Designing a nanobody against a Geomonas WYL domain-containing protein

The target is a WYL domain-containing protein from Geomonas: MATNKAEQIKEIVKASIWATPSVADQPSVRLVRWSVMQTTEGHQHFVGYNVDGREGRVSTEIQCFNPKTAQGLTRSGRIYQLVGPAGHDSDGLWVWNNLANARKLQWWDVTEEFQRLLRDEAE

The starting nanobody, numbered sequentially along its chain: QVQLQESGGGLVAAGGSLRLSCAASGNTSGVLEMGWYRQAPGKERELVASITIDGGTNYADSVKGRFTISRDNAKNTVYLAMASLKPEDTAVYYCAAKSLLADGPGGPDFINYFYWGQGTQVTVSS

Here is the predicted structure of the unmutated complex.
Amino acid sequence: MATNKAEQIKEIVKASIWATPSVADQPSVRLVRWSVMQTTEGHQHFVGYNVDGREGRVSTEIQCFNPKTAQGLTRSGRIYQLVGPAGHDSDGLWVWNNLANARKLQWWDVTEEFQRLLRDEAE
Amino acid sequence: QVQLQESGGGLVAAGGSLRLSCAASGNTSGVLEMGWYRQAPGKERELVASITIDGGTNYADSVKGRFTISRDNAKNTVYLAMASLKPEDTAVYYCAAKSLLADGPGGPDFINYFYWGQGTQVTVSS
């Protein structure tokens, strides 16, 4: 029997303790080829490749962003360090697209807004 | 954890056919995509074919029209039907499963993770 993709992803979203180390074990993430996605509810998420964990990754909601350091605090308590230029990492986007489809999110890419913040701070 | 078991490899004459199977076991609820990769001696591992849980397929150009990927969701098994085999298809064929995993309790980050089988040898004699 074919499993409905949206139903399977909803189960994964509900099961929050499935895999890799907790926030205490991995309190920060270095993210390369990063993007930022915003939902119609106003929540923003980092999307990219976690260089240390070697996986595509989507953060919880961004709570604040420091353009001087290129660091964001997210709702999980993790600090995301954006490294290098923005990009479109296929693994990170794979994660995002599956989550957005399962949750039926309407969203758009707001990466350029964050790039502007970083450029303005450098001056 | 997901375990993948390949079967169906072997020696076959050029122009022949083989069917590979990959059975997934363990906690497979997060697996959204499965597929086949291959690696010939001295070459990098390359995608051959993949299939999503909704049935969407993707094929390498070198195998289009000759290989067909399919899945049996009830058995958590994917198959690769290989026809019109050529000597350049000789490689170790690896099953892979791509999973969406939650990282952390209560409002987690999400990640992708690949699980790999041990590989099965396919040898096509000229």

Nothing here was measured; every structure and every effect on binding is a model's prediction.

1. Do L32F and G107Y together raise affinity, lower it or leave it alone? They are predicted to be neutral, so the starting design remains the template, our best so far. In CDR1, Phe32 keeps leucine's contacts with the target's Gln8, Trp94 and Asn98 but trades Ile9 for Ile12. In CDR3, Tyr107 rests against the target's Glu61 and Arg75, where glycine made little contact.

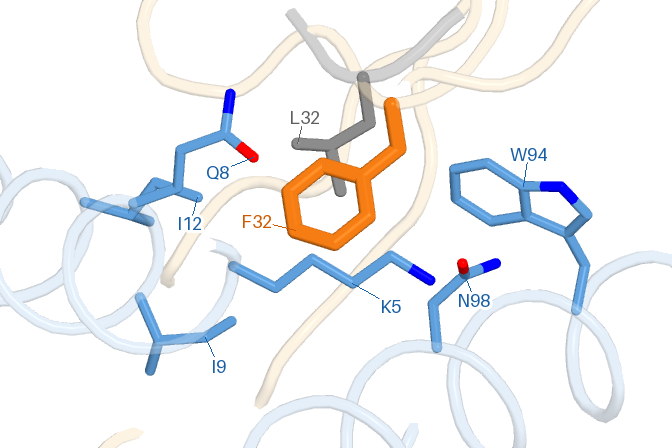
L32F beside Gln8, Ile12, Trp94 and Asn98, with the old side chain gray, the new one orange and target residues blue. In every panel, a dashed line is a polar contact in that particular model; only those that persist from model to model count as bonds in the text.

2. Is L32F on its own a favourable swap? No, it is predicted to be strongly unfavourable, and the model cannot place the binder reliably. The ring may be awkward in leucine's spot among the target's helices, which would suggest that Tyr107 compensated in round 1.

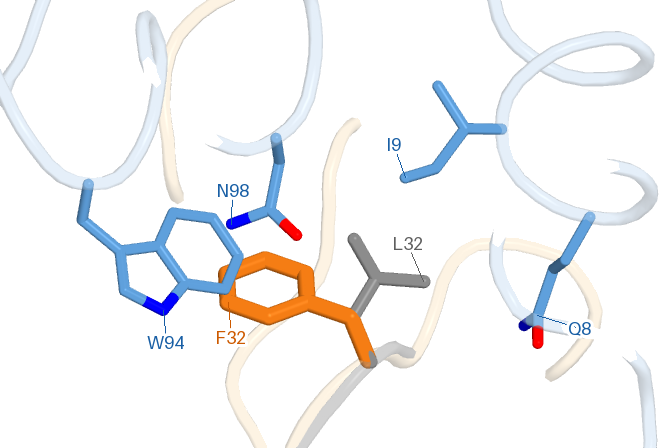
L32F laid onto the template's pose, near target Gln8, Ile9, Trp94 and Asn98.

3. Which way does affinity move with L100Q? Sharply downward in the prediction, with no dependable pose. Leu100 in CDR3 nestles among the target's Ile9, Ile12, Trp94, Val95 and Leu99. A polar amide probably finds too little in that greasy patch to replace the water it gives up.

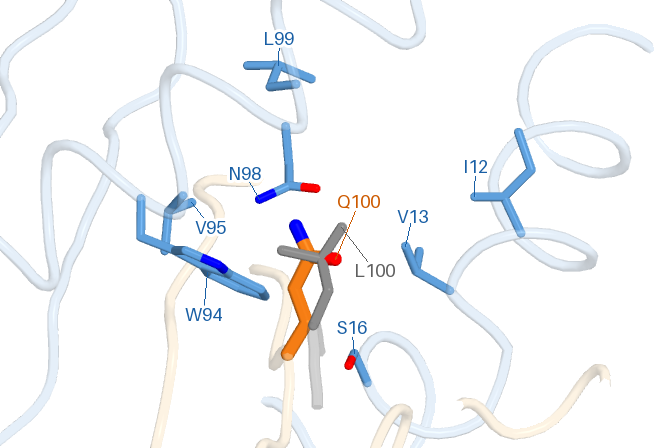
L100Q with target Ile12, Trp94, Val95 and Leu99.

4. What do L100F and D109Y do to binding? They badly impair predicted binding and leave the pose uncertain. The binder's Asp109 had formed salt bridges with the target's Arg57 and Arg78 and hydrogen bonds with Tyr80 and the Thr60 backbone. Tyrosine removes that charge, while Phe100 may crowd the hydrophobic patch; either could be responsible.

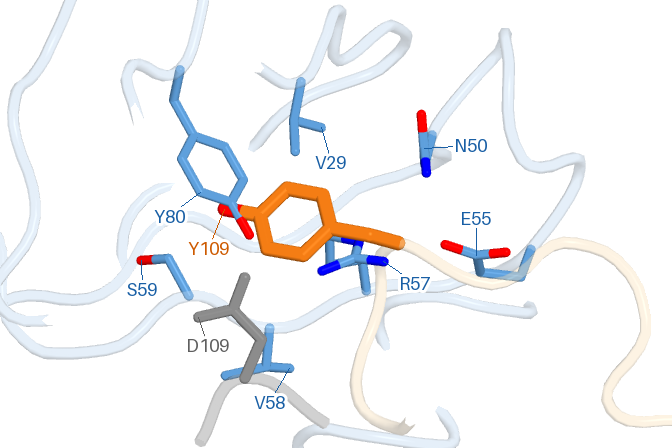
D109Y overlaid on the template's pose, near target Arg57, Ser59 and Tyr80.

5. Should Y113R be avoided? No, it boosts predicted binding and joins the template. Tyr113 in CDR3 had no lasting contact with the target, whereas arginine forms a salt bridge with the target's Glu55. A long, positive side chain seems well suited to reaching this acidic strand residue.

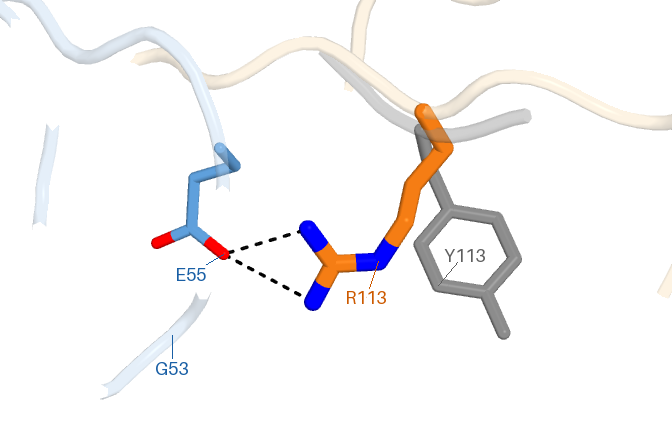
Y113R with target Gly53 and Glu55.

6. How do L32I and R113P affect affinity? Predicted affinity falls steeply, and no convincing pose emerges. Proline gives up the new bridge to the target's Glu55 and constrains the CDR3 backbone. Isoleucine branches closer to the backbone than leucine and may fit less well against the target's Gln8, Trp94 and Asn98. Their effects cannot be separated.

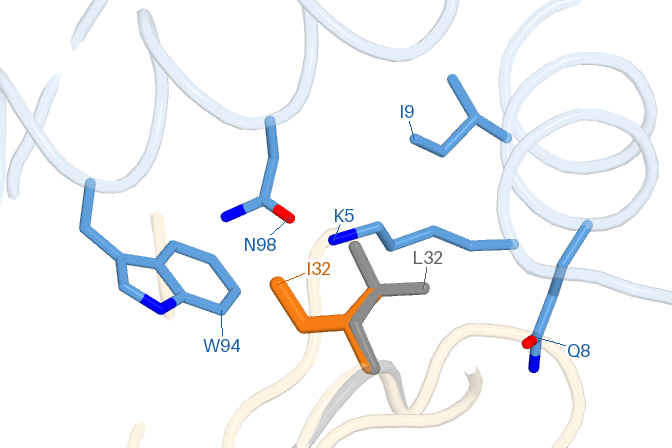
L32I placed on the template's pose, near target Gln8, Trp94 and Asn98.

7. How would you classify G107E with F114Y? As affinity-enhancing in the model, and both swaps are carried forward. Glu107 forms a salt bridge with the target's Arg75, and Tyr114's hydroxyl hydrogen-bonds to the target's Asp91, which phenylalanine only grazed. The binder's Asp54 also pairs with the target's Lys5. Both swaps give a marginal position a polar partner, so either or both may help.

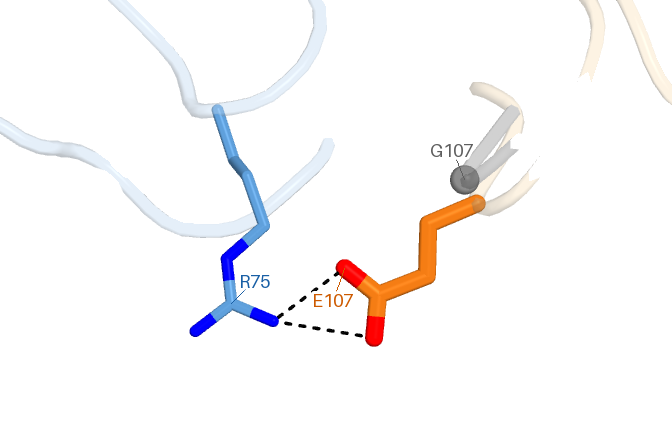
G107E with target Arg75.

8. Are L32Q and K98P a favourable pair? No, predicted binding is far weaker. Gln32 loses leucine's hold on the target's Gln8, Trp94 and Asn98, although Pro98 in CDR3 still touches Trp94 as lysine did. The binder's Ser29 and Asp54 also let go of the target's Gln8 and Lys5, suggesting a looser grip on that helix.

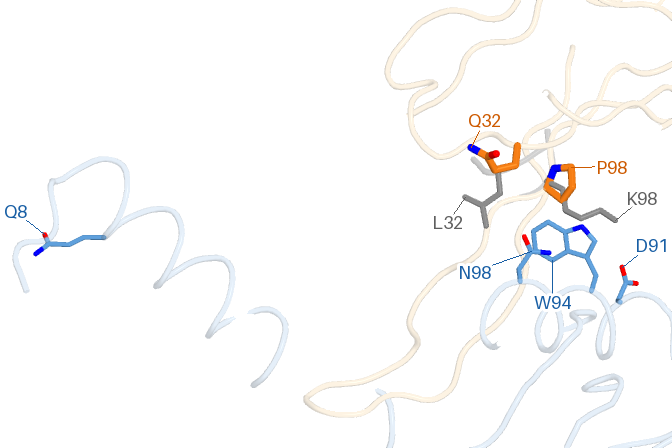
L32Q and K98P with target Gln8, Asp91, Trp94 and Asn98.

9. Where does affinity go with G56I? Essentially nowhere, the model says, and the template stands. Neither glycine nor isoleucine at this CDR2 position keeps in contact with the target, which probably explains the tolerance.

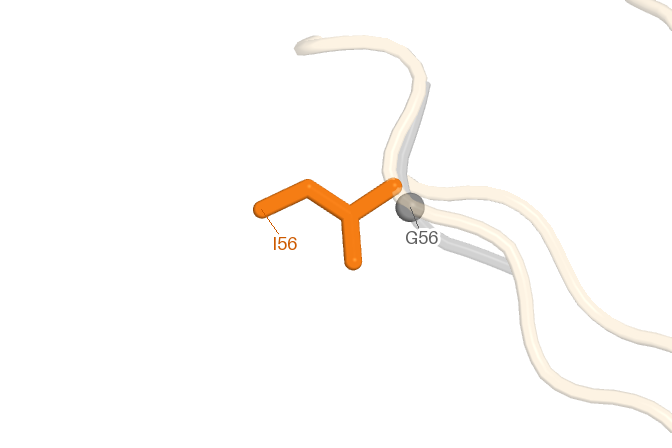
G56I, with no target residue close enough to draw.

10. What happens to binding with G30P and E33Q? It is predicted to suffer badly. Locally, these CDR1 swaps look harmless: Pro30 leans on the target's Ile12, and Gln33 keeps glutamate's hydrogen bond to the target's Trp94. But the binder's Ser29 and Leu32 lose the target's Gln8, and Asp54 loses Lys5. Proline may reshape the loop, though the lost charge could also matter.

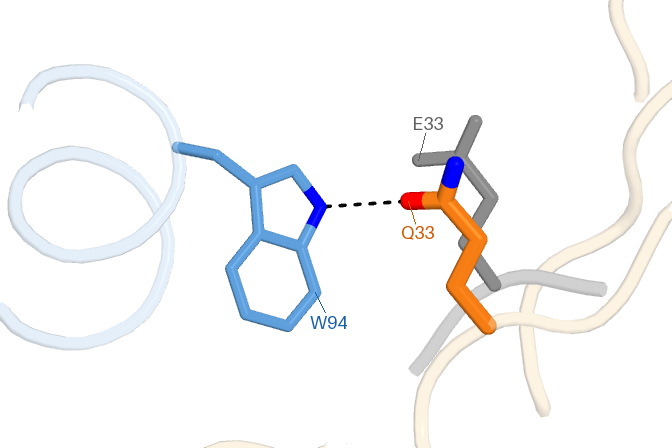
E33Q with target Trp94.

11. Should we steer clear of D54E, D109N and N112Q together? Yes, predicted binding drops a long way. Glu54 in CDR2 preserves the bridge to the target's Lys5. Asn109 keeps its hydrogen bonds but loses the salt bridges to the target's Arg57 and Arg78. The longer Gln112 in CDR3 loses asparagine's side-chain hydrogen bonds to the target's Gly56 and Asp91. Charge at 109 and length at 112 are plausible causes, though neither is isolated.

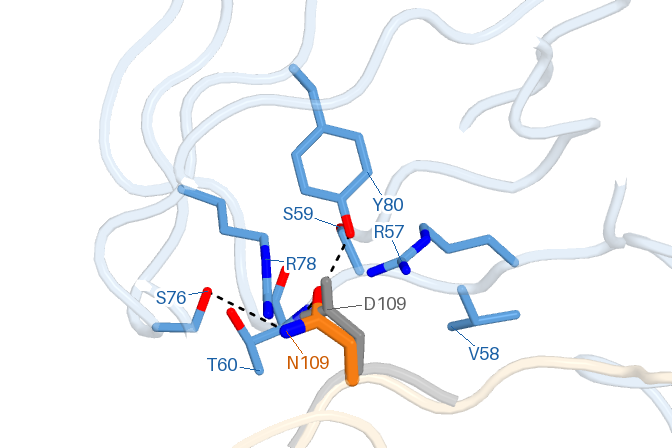
D109N with target Arg57, Thr60, Arg78 and Tyr80.

12. What is the combined effect of L32F, G56I and L101R? Predicted affinity increases, and all three enter the template. Phe32 adds the target's Lys5 and Ile9 to leucine's contacts, while the binder's Ser29 and Gly30 now hydrogen-bond to the target's Glu11 and Gln8. Ile56 stays clear of the target, and Arg101 in CDR3, like leucine, only skims Ile12. L32F alone fared badly on the starting design, so its value appears to depend on the surrounding sequence, and no single swap can take the credit.

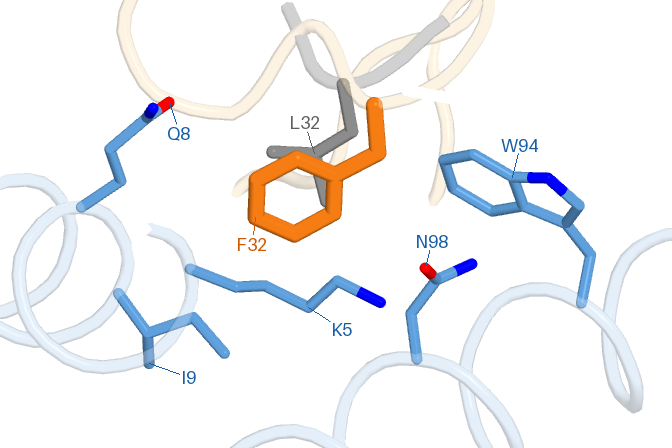
L32F with target Lys5, Gln8, Ile9, Trp94 and Asn98.

13. Is F110Y enhancing, reducing or neutral? Neutral in the prediction, so it is not kept. Tyrosine retains this CDR3 ring's contacts with the target's Ile9, Val13, Leu99 and Arg103 and its backbone bond to Val58. It also reaches Ile12 and hydrogen-bonds to Arg103. The cost of stripping water from the hydroxyl may cancel those gains.

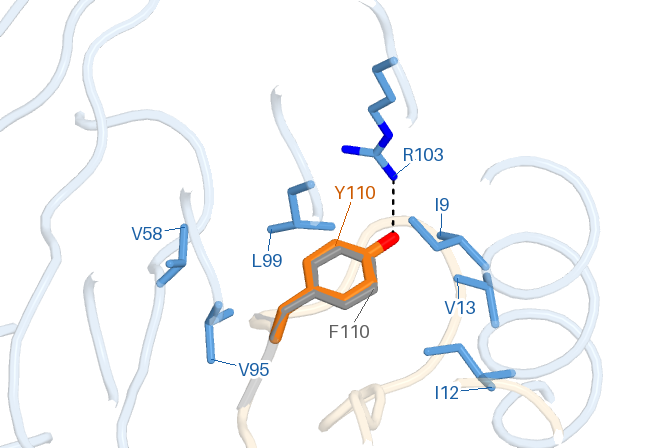
F110Y with target Ile9, Ile12, Val13, Val58, Leu99 and Arg103.

14. Is I111L a helpful change? It is predicted to be neither helpful nor harmful, and isoleucine stays. Leucine at this CDR3 position still lies against the target's Glu55 but loses Arg57. The exact branching seems to matter little here.

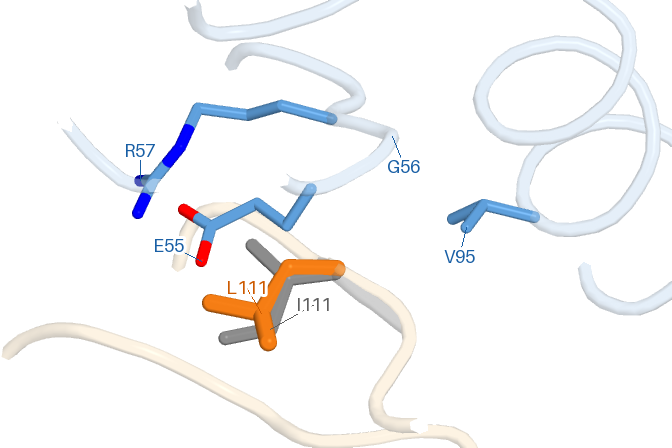
I111L with target Glu55 and Arg57.

15. Which direction do E107G and N112G push affinity? Far downward, by prediction. Gly107 surrenders the bridge to the target's Arg75. Gly112 keeps the backbone pairing with the target's Gly56 but loses everything the side chain did against Gly56, Asp91, Trp94 and Val95. The binder's Tyr114 also loses its bond to Asp91. Both swaps remove contacts and add flexibility, so both may contribute.

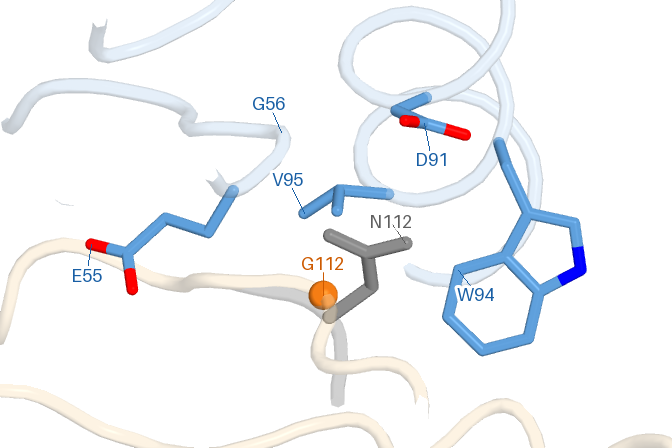
N112G with target Gly56, Asp91, Trp94 and Val95.

16. What do F32L and N112P mean for binding? They greatly weaken it in the model. Leu32 retains the target's Trp94 and Asn98 but loses Lys5, Gln8 and Ile9. Pro112 still touches the target's Asp91, Trp94 and Val95, yet with no backbone NH or side-chain amide it loses the hydrogen bonds to Gly56 and Asp91. Every replacement of the binder's Asn112 has fared badly, though always alongside other swaps.

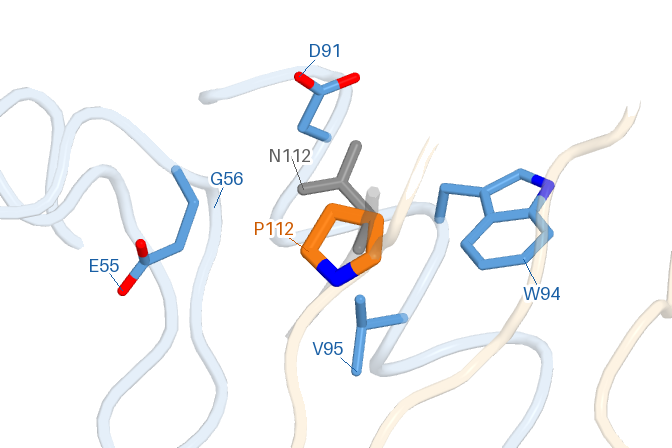
N112P with target Gly56, Asp91, Trp94 and Val95.

17. Is the combination of I53Y, A102M and F110K one to avoid? Yes, predicted binding plunges and no reliable pose remains. Lys110 puts a charge where a ring sat against the target's Ile9, Val13 and Leu99, near the positive Arg103. That is a likely culprit, but Met102 adds bulk by the target's Ile12, as does Tyr53 in CDR2 near Lys5 and Gln8.

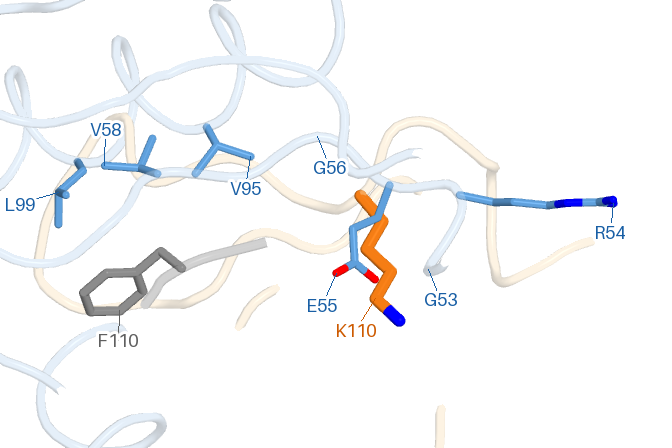
F110K laid onto the template's pose, near target Val58, Val95 and Leu99.

The best design is the template from round 12, carrying L32F, G56I, L101R, G107E, Y113R and F114Y. It has a confidently modelled interface and is predicted to bind far better than the start: QVQLQESGGGLVAAGGSLRLSCAASGNTSGVFEMGWYRQAPGKERELVASITIDGITNYADSVKGRFTISRDNAKNTVYLAMASLKPEDTAVYYCAAKSLRADGPGEPDFINRYYWGQGTQVTVSS

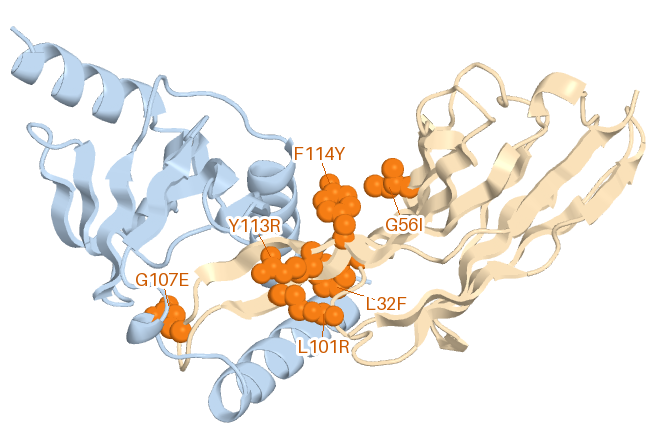
The final complex, with the target pale blue, the binder pale orange and side chains that differ from the start as orange spheres.

So what does this target want? On its helices, the predictions favour hydrophobic binder residues: leucine at 100 against Ile9, Trp94 and Val95, and an aromatic ring at 110 against Val13 and Leu99. Position 32 appears to need a hydrophobic side chain too, with phenylalanine suiting only some backgrounds.

Around that core, they favour matched charges and hydrogen bonds. The binder's Asp103 and Asp109 meet the target's Arg57 and Arg78, Glu107 meets Arg75, Asp54 meets Lys5, and Arg113 meets Glu55, the only gain traced to a single swap. The binder's Asn112 ties together the target's Gly56 and Asp91, with Tyr114 also bonding to Asp91.

Binder positions 56 and 111 tolerate the swaps tried. The predictions argue against a polar residue at 100 and, less directly because the swaps came in groups, against polar or charged side chains at 32, lysine at 110, losing the charge at 109, replacing Asn112, or introducing proline into the contacting loops.